The target was a head-tail adaptor protein from Blastococcus. Its site comprised the N-terminal segment with a short helix, together with neighboring strands and loops.

Target sequence: MRVPSQLLRQHVQVRDRTEDLGDGPGYGTSRRVRCRLDWRTQLVRTSSGEDITVVGTMLIRPETSLAAGAEVTIDGDARTVVDVVPIFGPGAKLAGRTGLIQ

Starting sequence of the 93-residue minibinder: MRDLKYLYEQEKELKFVLKKVEKLGVNTKVAKELKKFIKELINFIQEAISILENASEEEFKKEKKIFVRDIKKFMEVFYFFLEVFIEDLEANQ

Co-folded model of the target and the binder:
């Protein structure tokens, strides 16, 4: 069981966080990530069990690369992925992931 | 009697929606994927119910929390997908 591909009709630009060499945050090359956005202020639970307020979420396929610290650009606005939470289906198989965006 | 009300309610809703989608007779990629997703989610809920009915009392309390958490996330995915299906119908059919 997996997040359906026909649900994922949106795309965002993502840059991975690179090592800070003293110049502030560094980012890698931009890539286009296929997702479903839920763009609203909401209280969500992180992978560590902490409740936080986010400005939105992005639902992705389990094989899509996304990590905490990444920059997501939506309509010219840059935001940060603060966590990536798994969605488990039958047999604890990874079915998708949710990026939490502040 | 073990409290599985949430799981039975979601199973009932999913079966109802599946029946309505099937009655529409729509054969788009979105419709085919939605029906497949609903069937898979119903099966997951039914497996969860079976496991929880056969669990020890201690395992029931622990495992119910996990199943409910996971199924709630899939119900959110289902509602997003239902929204996509409705939009696709209005745009093309």
């Amino acid at each position: 069981m997996r997040v359906p591909s026909q649900l994922l009709r949106q795309h965002v630009q993502v840059r991975d966080r690179t090592e800070d060499l003293g110049d502030g945050p560094g980012y890698g090359t931009s890539r286009r990530v296929r997702c479903r956005l839920d763009w609203r202020t909401q209280l969500v639970r992180t992978s560590s069990g902490e409740d936080i307020t986010v400005v939105g979420t992005m639902l992705i396929r389990p094989e899509t690369s996304l990590a905490a610290g990444a920059e997501v650009t939506i309509d010219g606005d840059a935001r940060t992925v603060v966590d990536v939470v798994p969605i488990f289906g039958p047999g604890a198989k990874l079915a998708g992931r949710t990026g939490l965006i502040q | 009697m073990r409290d599985l009300k949430y799981l039975y309610e979601q199973e009932k809703e999913l079966k109802f929606v599946l029946k309505k989608v099937e009655k529409l007779g729509v054969n788009t990629k979105v419709a085919k994927e939605l029906k497949k997703f609903i069937k898979e989610l119903i099966n997951f809920i039914q497996e969860a119910i079976s496991i929880l009915e056969n669990a020890s009392e201690e395992e029931f309390k622990k495992e119910k929390k996990i199943f409910v958490r996971d199924i709630k996330k899939f119900m959110e995915v289902f509602y997003f997908f239902l929204e996509v299906f409705i939009e696709d119908l209005e745009a093309n059919q």

The binder's second helix lay against target Met1, Pro4, Ser5, Gln6, Gly89 and Pro90, while its third reached from Leu7 and Arg9 across the strands to Phe88. Nothing was measured for binding; every structure and effect described here was computed. Each mutant was built on, and compared with, the best design so far, called the reference.

The first substitution was K73L, in the third helix, where lysine hydrogen-bonded to the backbone of target Pro86 and packed against Ile87. The mutant was predicted to bind far more loosely, and no reliable complex emerged. Leucine's side chain cannot form that bond, but without a structure the cause remained uncertain.

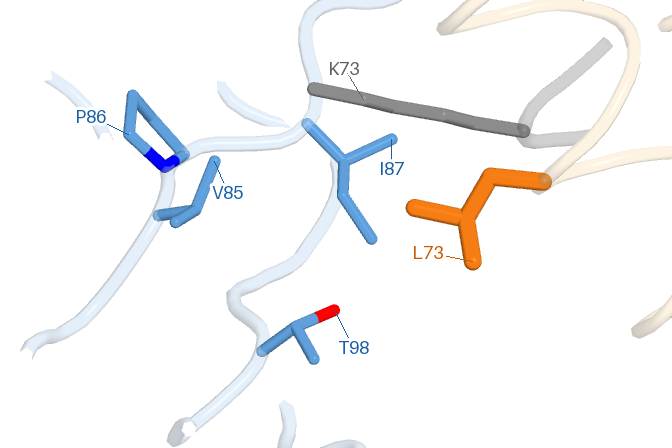
K73L near target Val85, Pro86 and Ile87, with the old side chain gray, the new one orange and target residues blue. Here and below, any dashes link polar atoms that lie close in one sampled model; the discussion ignores those that don't recur across predictions.

Farther along this helix, E83G replaced a glutamate that formed a salt bridge with target Arg36. When it was modeled, the complex was destabilized. Glycine made no lasting contact, so the likely cost was the charge pair, perhaps compounded by glycine's poor helix propensity.

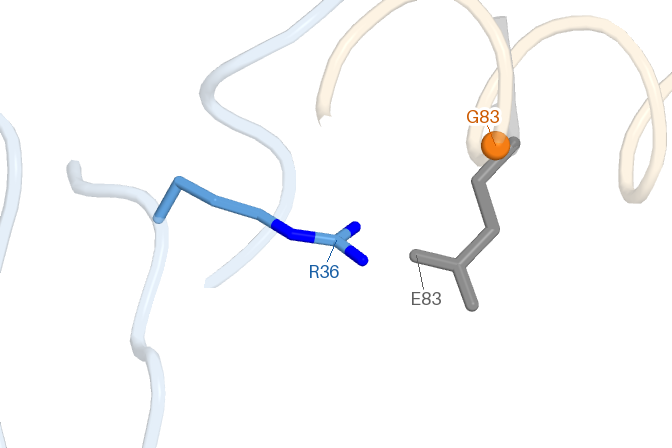
E83G beside target Arg36.

The next mutant combined K29N, K73Y and F81M. Lys29, in the second helix, had touched target Gln6; Lys73 had held Pro86 and Ile87; and Phe81, in the third, had covered Pro4, Gln6 and Leu7. This variant was a much weaker predicted binder than the reference. It could not be placed reliably on the target, and the substitutions' effects could not be separated.

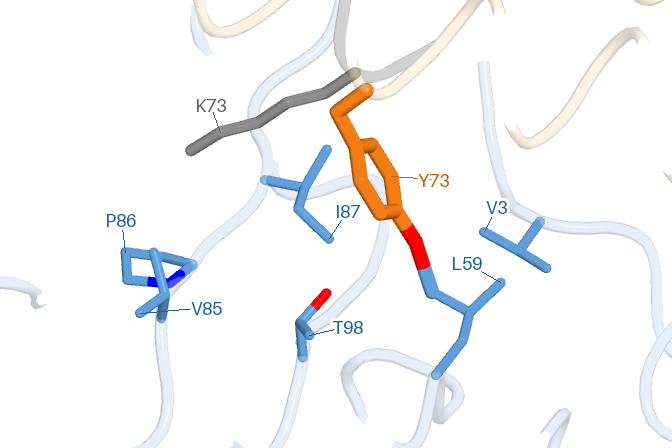
K73Y near target Val85, Pro86 and Ile87.

F81L altered only the ring covering target Pro4, Gln6 and Leu7. Predicted binding was looser. Leucine retained Pro4 and Leu7 but lost Gln6, suggesting that it covered this patch less fully than a broad aromatic ring.

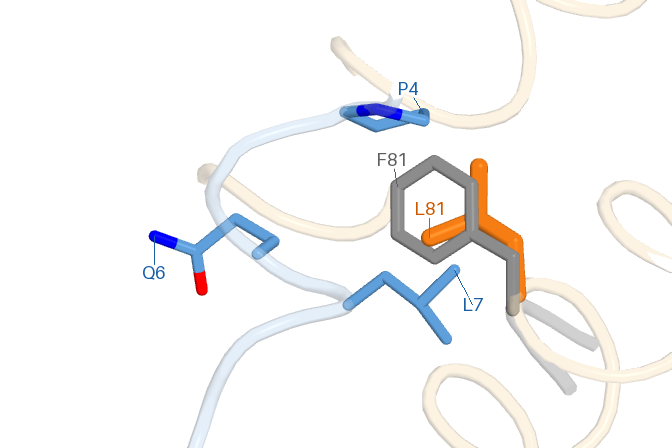
F81L with target Pro4, Gln6 and Leu7.

E33N changed a second-helix glutamate that hydrogen-bonded to target Ser5 and to the backbone of Ser5 and Gln6. The modeled complex became less stable. Asparagine still touched Gln6 but made none of these bonds, and binder Lys29 lost Gln6. A long side chain ending in a carboxylate probably suited the start of the target's helix, where backbone NH groups are typically exposed.

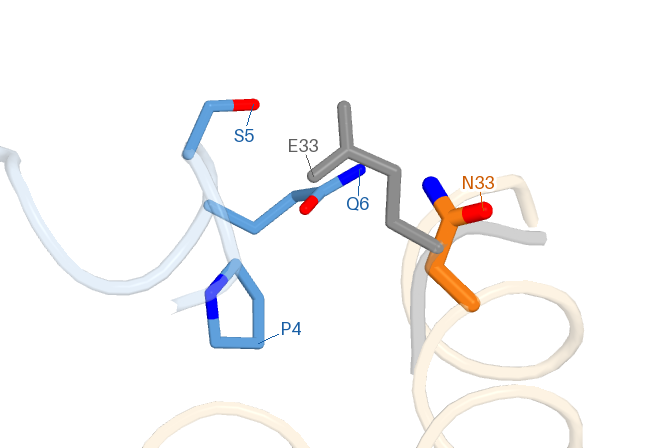
E33N with target Pro4, Ser5 and Gln6.

Later in the second helix, E47F replaced a glutamate that only grazed target Pro90. The variant was computed to be a weaker binder. The ring found no steady partner, and the contacts did not explain the decline.

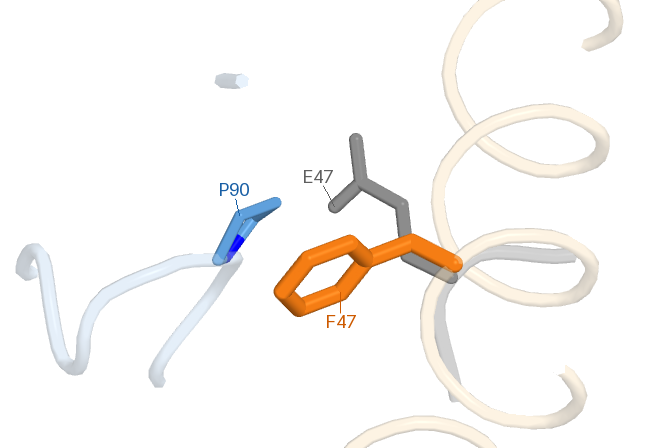
E47F near target Pro90.

F81M, now alone, replaced the ring over target Pro4, Gln6 and Leu7. The mutant was expected to bind much more loosely and had no dependable docked structure. Flexible methionine was apparently a poor replacement for a rigid ring, which could have sufficed to explain the earlier triple mutant.

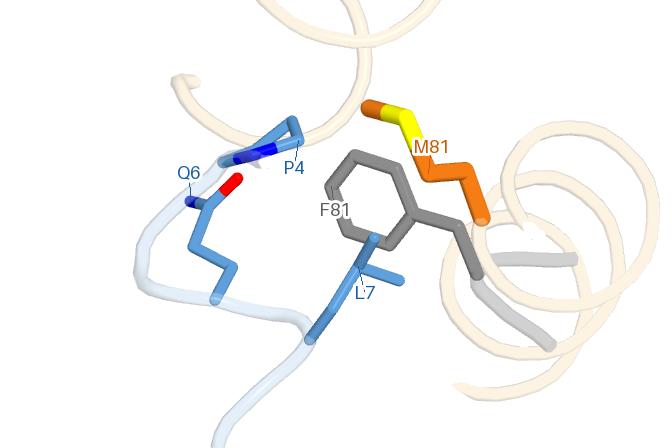
F81M with target Pro4, Gln6 and Leu7.

E40V replaced a second-helix glutamate resting against target Met1. Modeling indicated a destabilized complex. Valine kept that contact, but binder Glu33 lost its bonds to the Ser5 side chain and Gln6 backbone, and Phe81 lost Leu7. The β-branched residue may have shifted the helix.

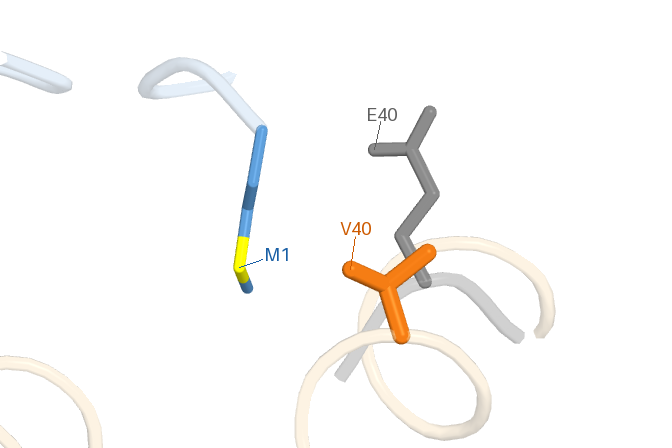
E40V beside target Met1.

In the third helix, F80K replaced a ring packed against target Leu7 and Asp38. This variant was a stronger predicted binder and became the reference. Lysine only brushed Leu7, Asp38 and Thr57, forming no salt bridge. A polar side chain may simply have been better suited to the surroundings of acidic Asp38.

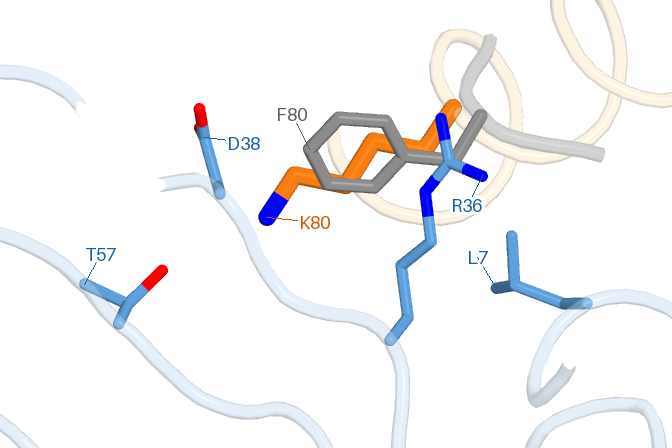
F80K among target Leu7, Arg36, Asp38 and Thr57.

F44Y, K80T and F81L were then combined. Phe44, in the second helix, had contacted target Met1, Gly89 and Pro90; Lys80 had skimmed Leu7, Asp38 and Thr57; and Phe81 had covered Pro4, Gln6 and Leu7. Computed binding was far looser, with no trustworthy complex. F81L had been unfavorable alone, but its share here was unknown.

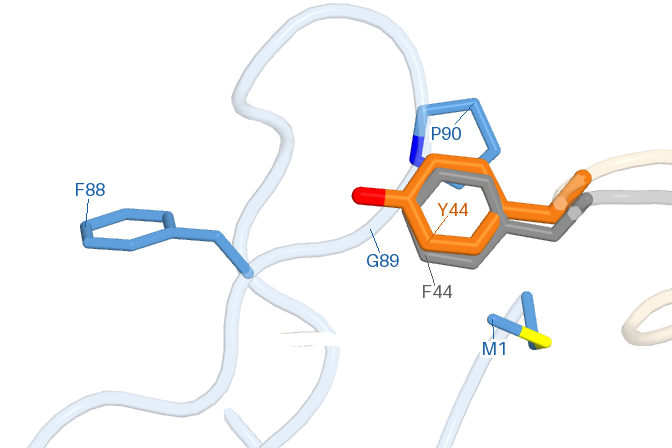
F44Y with target Met1, Phe88, Gly89 and Pro90.

F81V put a small, branched residue in place of the ring on target Pro4, Gln6 and Leu7. The modeled complex was greatly destabilized. Valine kept Pro4 and Leu7 but missed Gln6; binder Lys80 settled onto Leu7, while Lys73 lost Ile87. Valine was probably too small to fill the space.

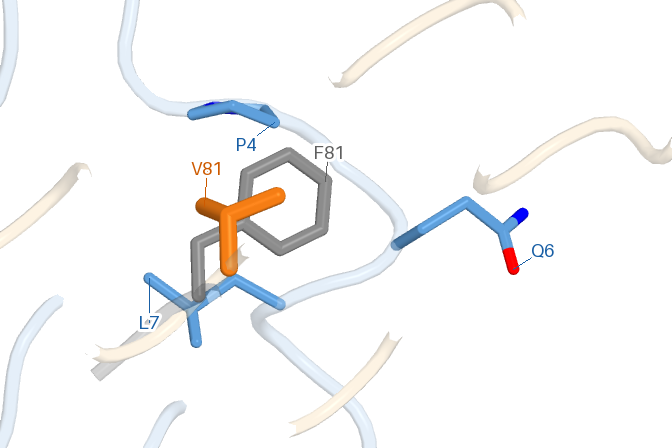
F81V with target Pro4, Gln6 and Leu7.

D70N, K73L and K80Q all lay in the third helix. Asp70 had grazed target Phe88, Lys73 had engaged Pro86 and Ile87, and Lys80 had lightly touched Leu7, Asp38 and Thr57. The variant was predicted to be a stronger binder, and all three substitutions were carried forward.

Asn70 packed against Phe88 and hydrogen-bonded to its backbone, Leu73 lay on Ile87, and Gln80 on Leu7. Binder Arg69 also gained a bond to the Thr46 backbone. No single substitution could be credited, but K73L had been very unfavorable alone, so its effect evidently depended on context, and the Pro86 bond was dispensable here.

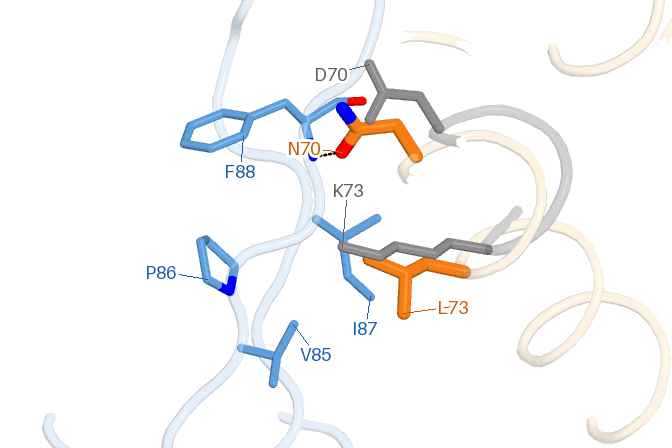
K73L and D70N with target Val85, Pro86, Ile87 and Phe88.

F44A removed the ring lying over target Gly89 and Pro90. Much looser binding was predicted. Alanine reached only Pro90; binder Asn70 also lost Phe88, and Gln80 lost Leu7. Glycine leaves its backbone open to a flat ring, and that packing probably steadied the wider interface.

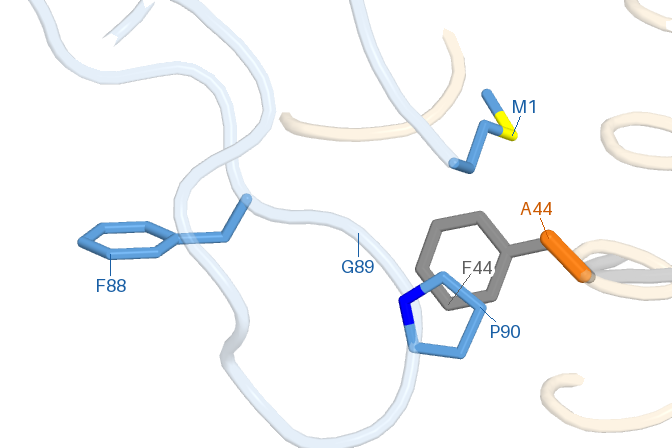
F44A with target Met1, Phe88, Gly89 and Pro90.

The next mutant carried L73Q, Q80E and A91K. Leu73 had touched target Ile87 and Gln80 had touched Leu7, whereas Ala91, near the third helix's end, had no steady partner. The complex was destabilized in the model. Gln73 kept Ile87 and restored the Pro86 bond, Lys91 remained free, and Glu80 paired with Arg36 but sat close to Asp38. Binder Arg69 and Asn70 lost their backbone bonds, and Val77 lost Leu59. These losses, and possibly repulsion from Asp38, seemed to outweigh the gains.

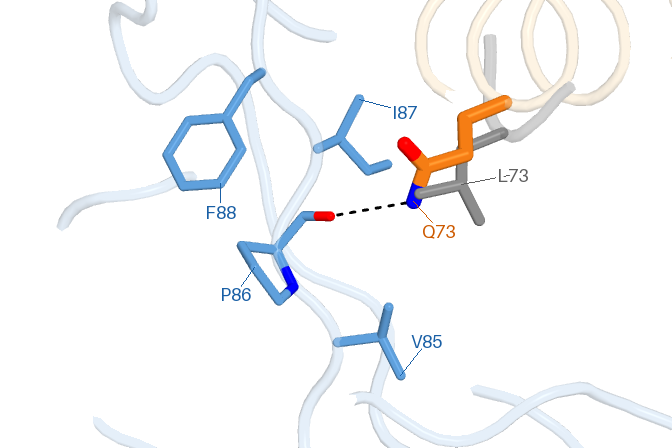
L73Q with target Val85, Pro86, Ile87 and Phe88.

F74L replaced a third-helix ring contacting target Met1, Ile87, Phe88, Gly89 and Ala95. The variant was a stronger computed binder and became the reference. Leucine touched only Met1 and Ile87; binder Asp88 regained its salt bridge with Arg9, while Asn70 lost its bond to Phe88. The ring may have been crowded, although the contacts alone did not explain the gain.

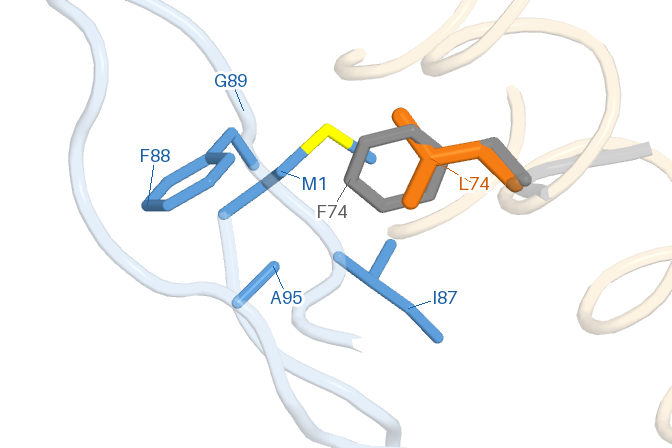
F74L among target Met1, Ile87, Phe88, Gly89 and Ala95.

K29E, E33F and L73F followed together. Lys29 had touched target Gln6, Glu33 had bonded to Ser5 and Gln6, and Leu73 had rested on Ile87. The mutant was expected to bind far more loosely. Phe73 reached Val85 as well as Ile87, but Glu29 scarcely met Gln6 and binder Val30 lost it. Phe33 packed on Gln6 without hydrogen bonds, a plausible contributor given E33N.

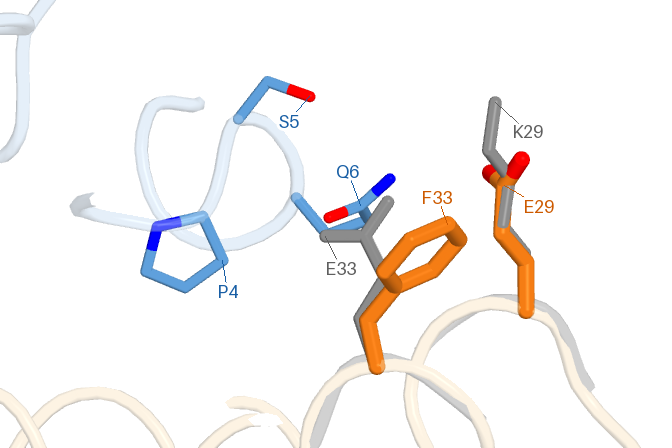
E33F and K29E with target Pro4, Ser5 and Gln6.

Another mutant joined F37Y, R69L and F81L. Phe37, in the second helix, had packed against target Met1 and Pro4, Arg69 had bonded to Thr46, and Phe81 had covered Pro4, Gln6 and Leu7. The modeled complex was essentially unaffected, and the reference stood. Tyr37 kept both partners, Leu69 grazed Arg45, and Leu81 retained only Pro4. Binder Glu33 gained Pro4 and Asn70 recovered its Phe88 bond, perhaps offsetting the losses.

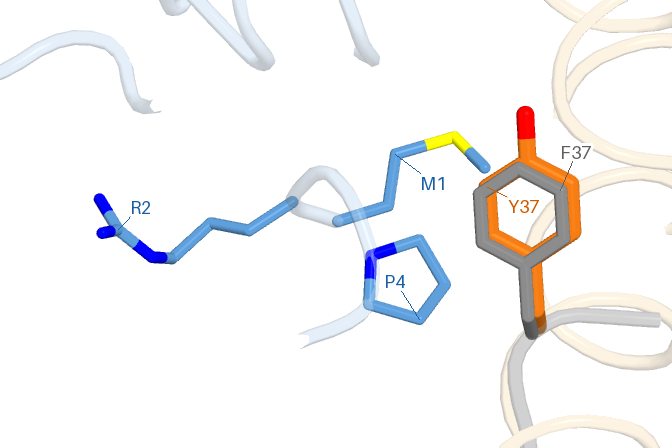
F37Y with target Met1, Arg2 and Pro4.

E33I, L74I and F81M changed the residues bonding to target Ser5 and Gln6, touching Met1 and Ile87, and covering Pro4, Gln6 and Leu7, respectively. The variant was a weaker predicted binder. Ile33 packed on Pro4 and Gln6 without hydrogen bonds, Ile74 lost Ile87, and Met81 lost Gln6. Binder Val30 and Asn70 also lost their partners. Earlier mutants implicated positions 33 and 81, though neither was isolated here.

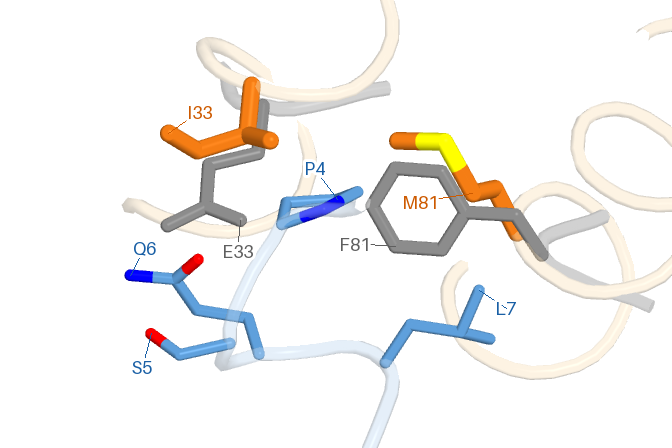
E33I and F81M with target Pro4, Ser5, Gln6 and Leu7.

I45T, R69K and N70E were also tested together. Ile45, in the second helix, had no steady contact, Arg69 had bonded to target Thr46, and Asn70 had packed against Phe88. Predicted binding matched the reference, which was retained. Thr45 and Lys69 had no lasting partners, while Glu70 kept Phe88, suggesting that the Thr46 bond was not essential.

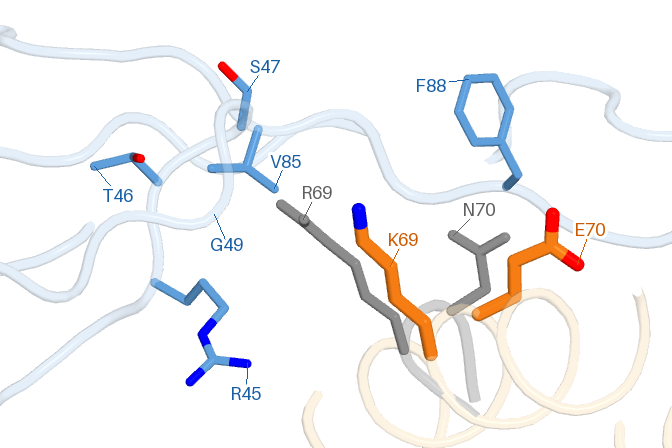
R69K and N70E near target Arg45, Thr46 and Phe88.

The best design overall therefore carried D70N, K73L, F74L and F80Q. It was predicted to bind far better than the starting design, with a confidently modeled interface.

Final sequence: MRDLKYLYEQEKELKFVLKKVEKLGVNTKVAKELKKFIKELINFIQEAISILENASEEEFKKEKKIFVRNIKLLMEVFYQFLEVFIEDLEANQ

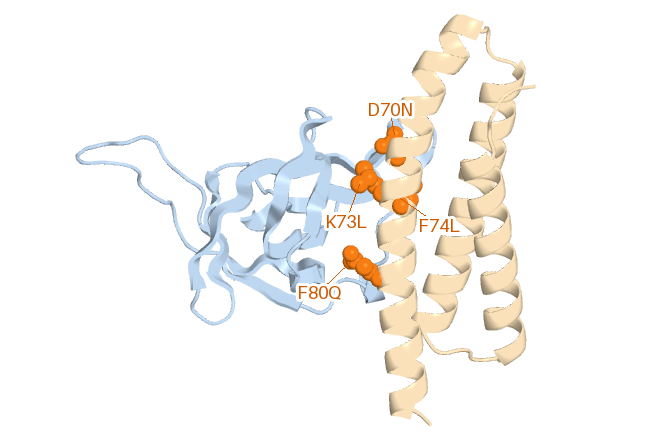
The final complex, with the target pale blue, the binder pale orange and side chains differing from the start as orange spheres.

The predictions favored a binder with phenylalanine at 81 over target Pro4, Gln6 and Leu7, and at 44 over Gly89 and Pro90. They favored glutamate at 33 to bond with Ser5 and Gln6, at 40 beside Met1, and at 83 to pair with Arg36. Leucine was preferred to phenylalanine at 74, against Met1 and Ile87, and a long polar residue, neutral or positive, suited position 80 near Leu7 and Asp38. Leucine at 73 was favored only in company with Asn70 and Gln80, while positions 37, 69 and 70 tolerated some change in combinations.

The models argued against shrinking the rings at 44 and 81, giving up the hydrogen bonds at 33 or the salt bridge at 83, placing phenylalanine at 47 and, less certainly, putting a negative charge beside target Asp38.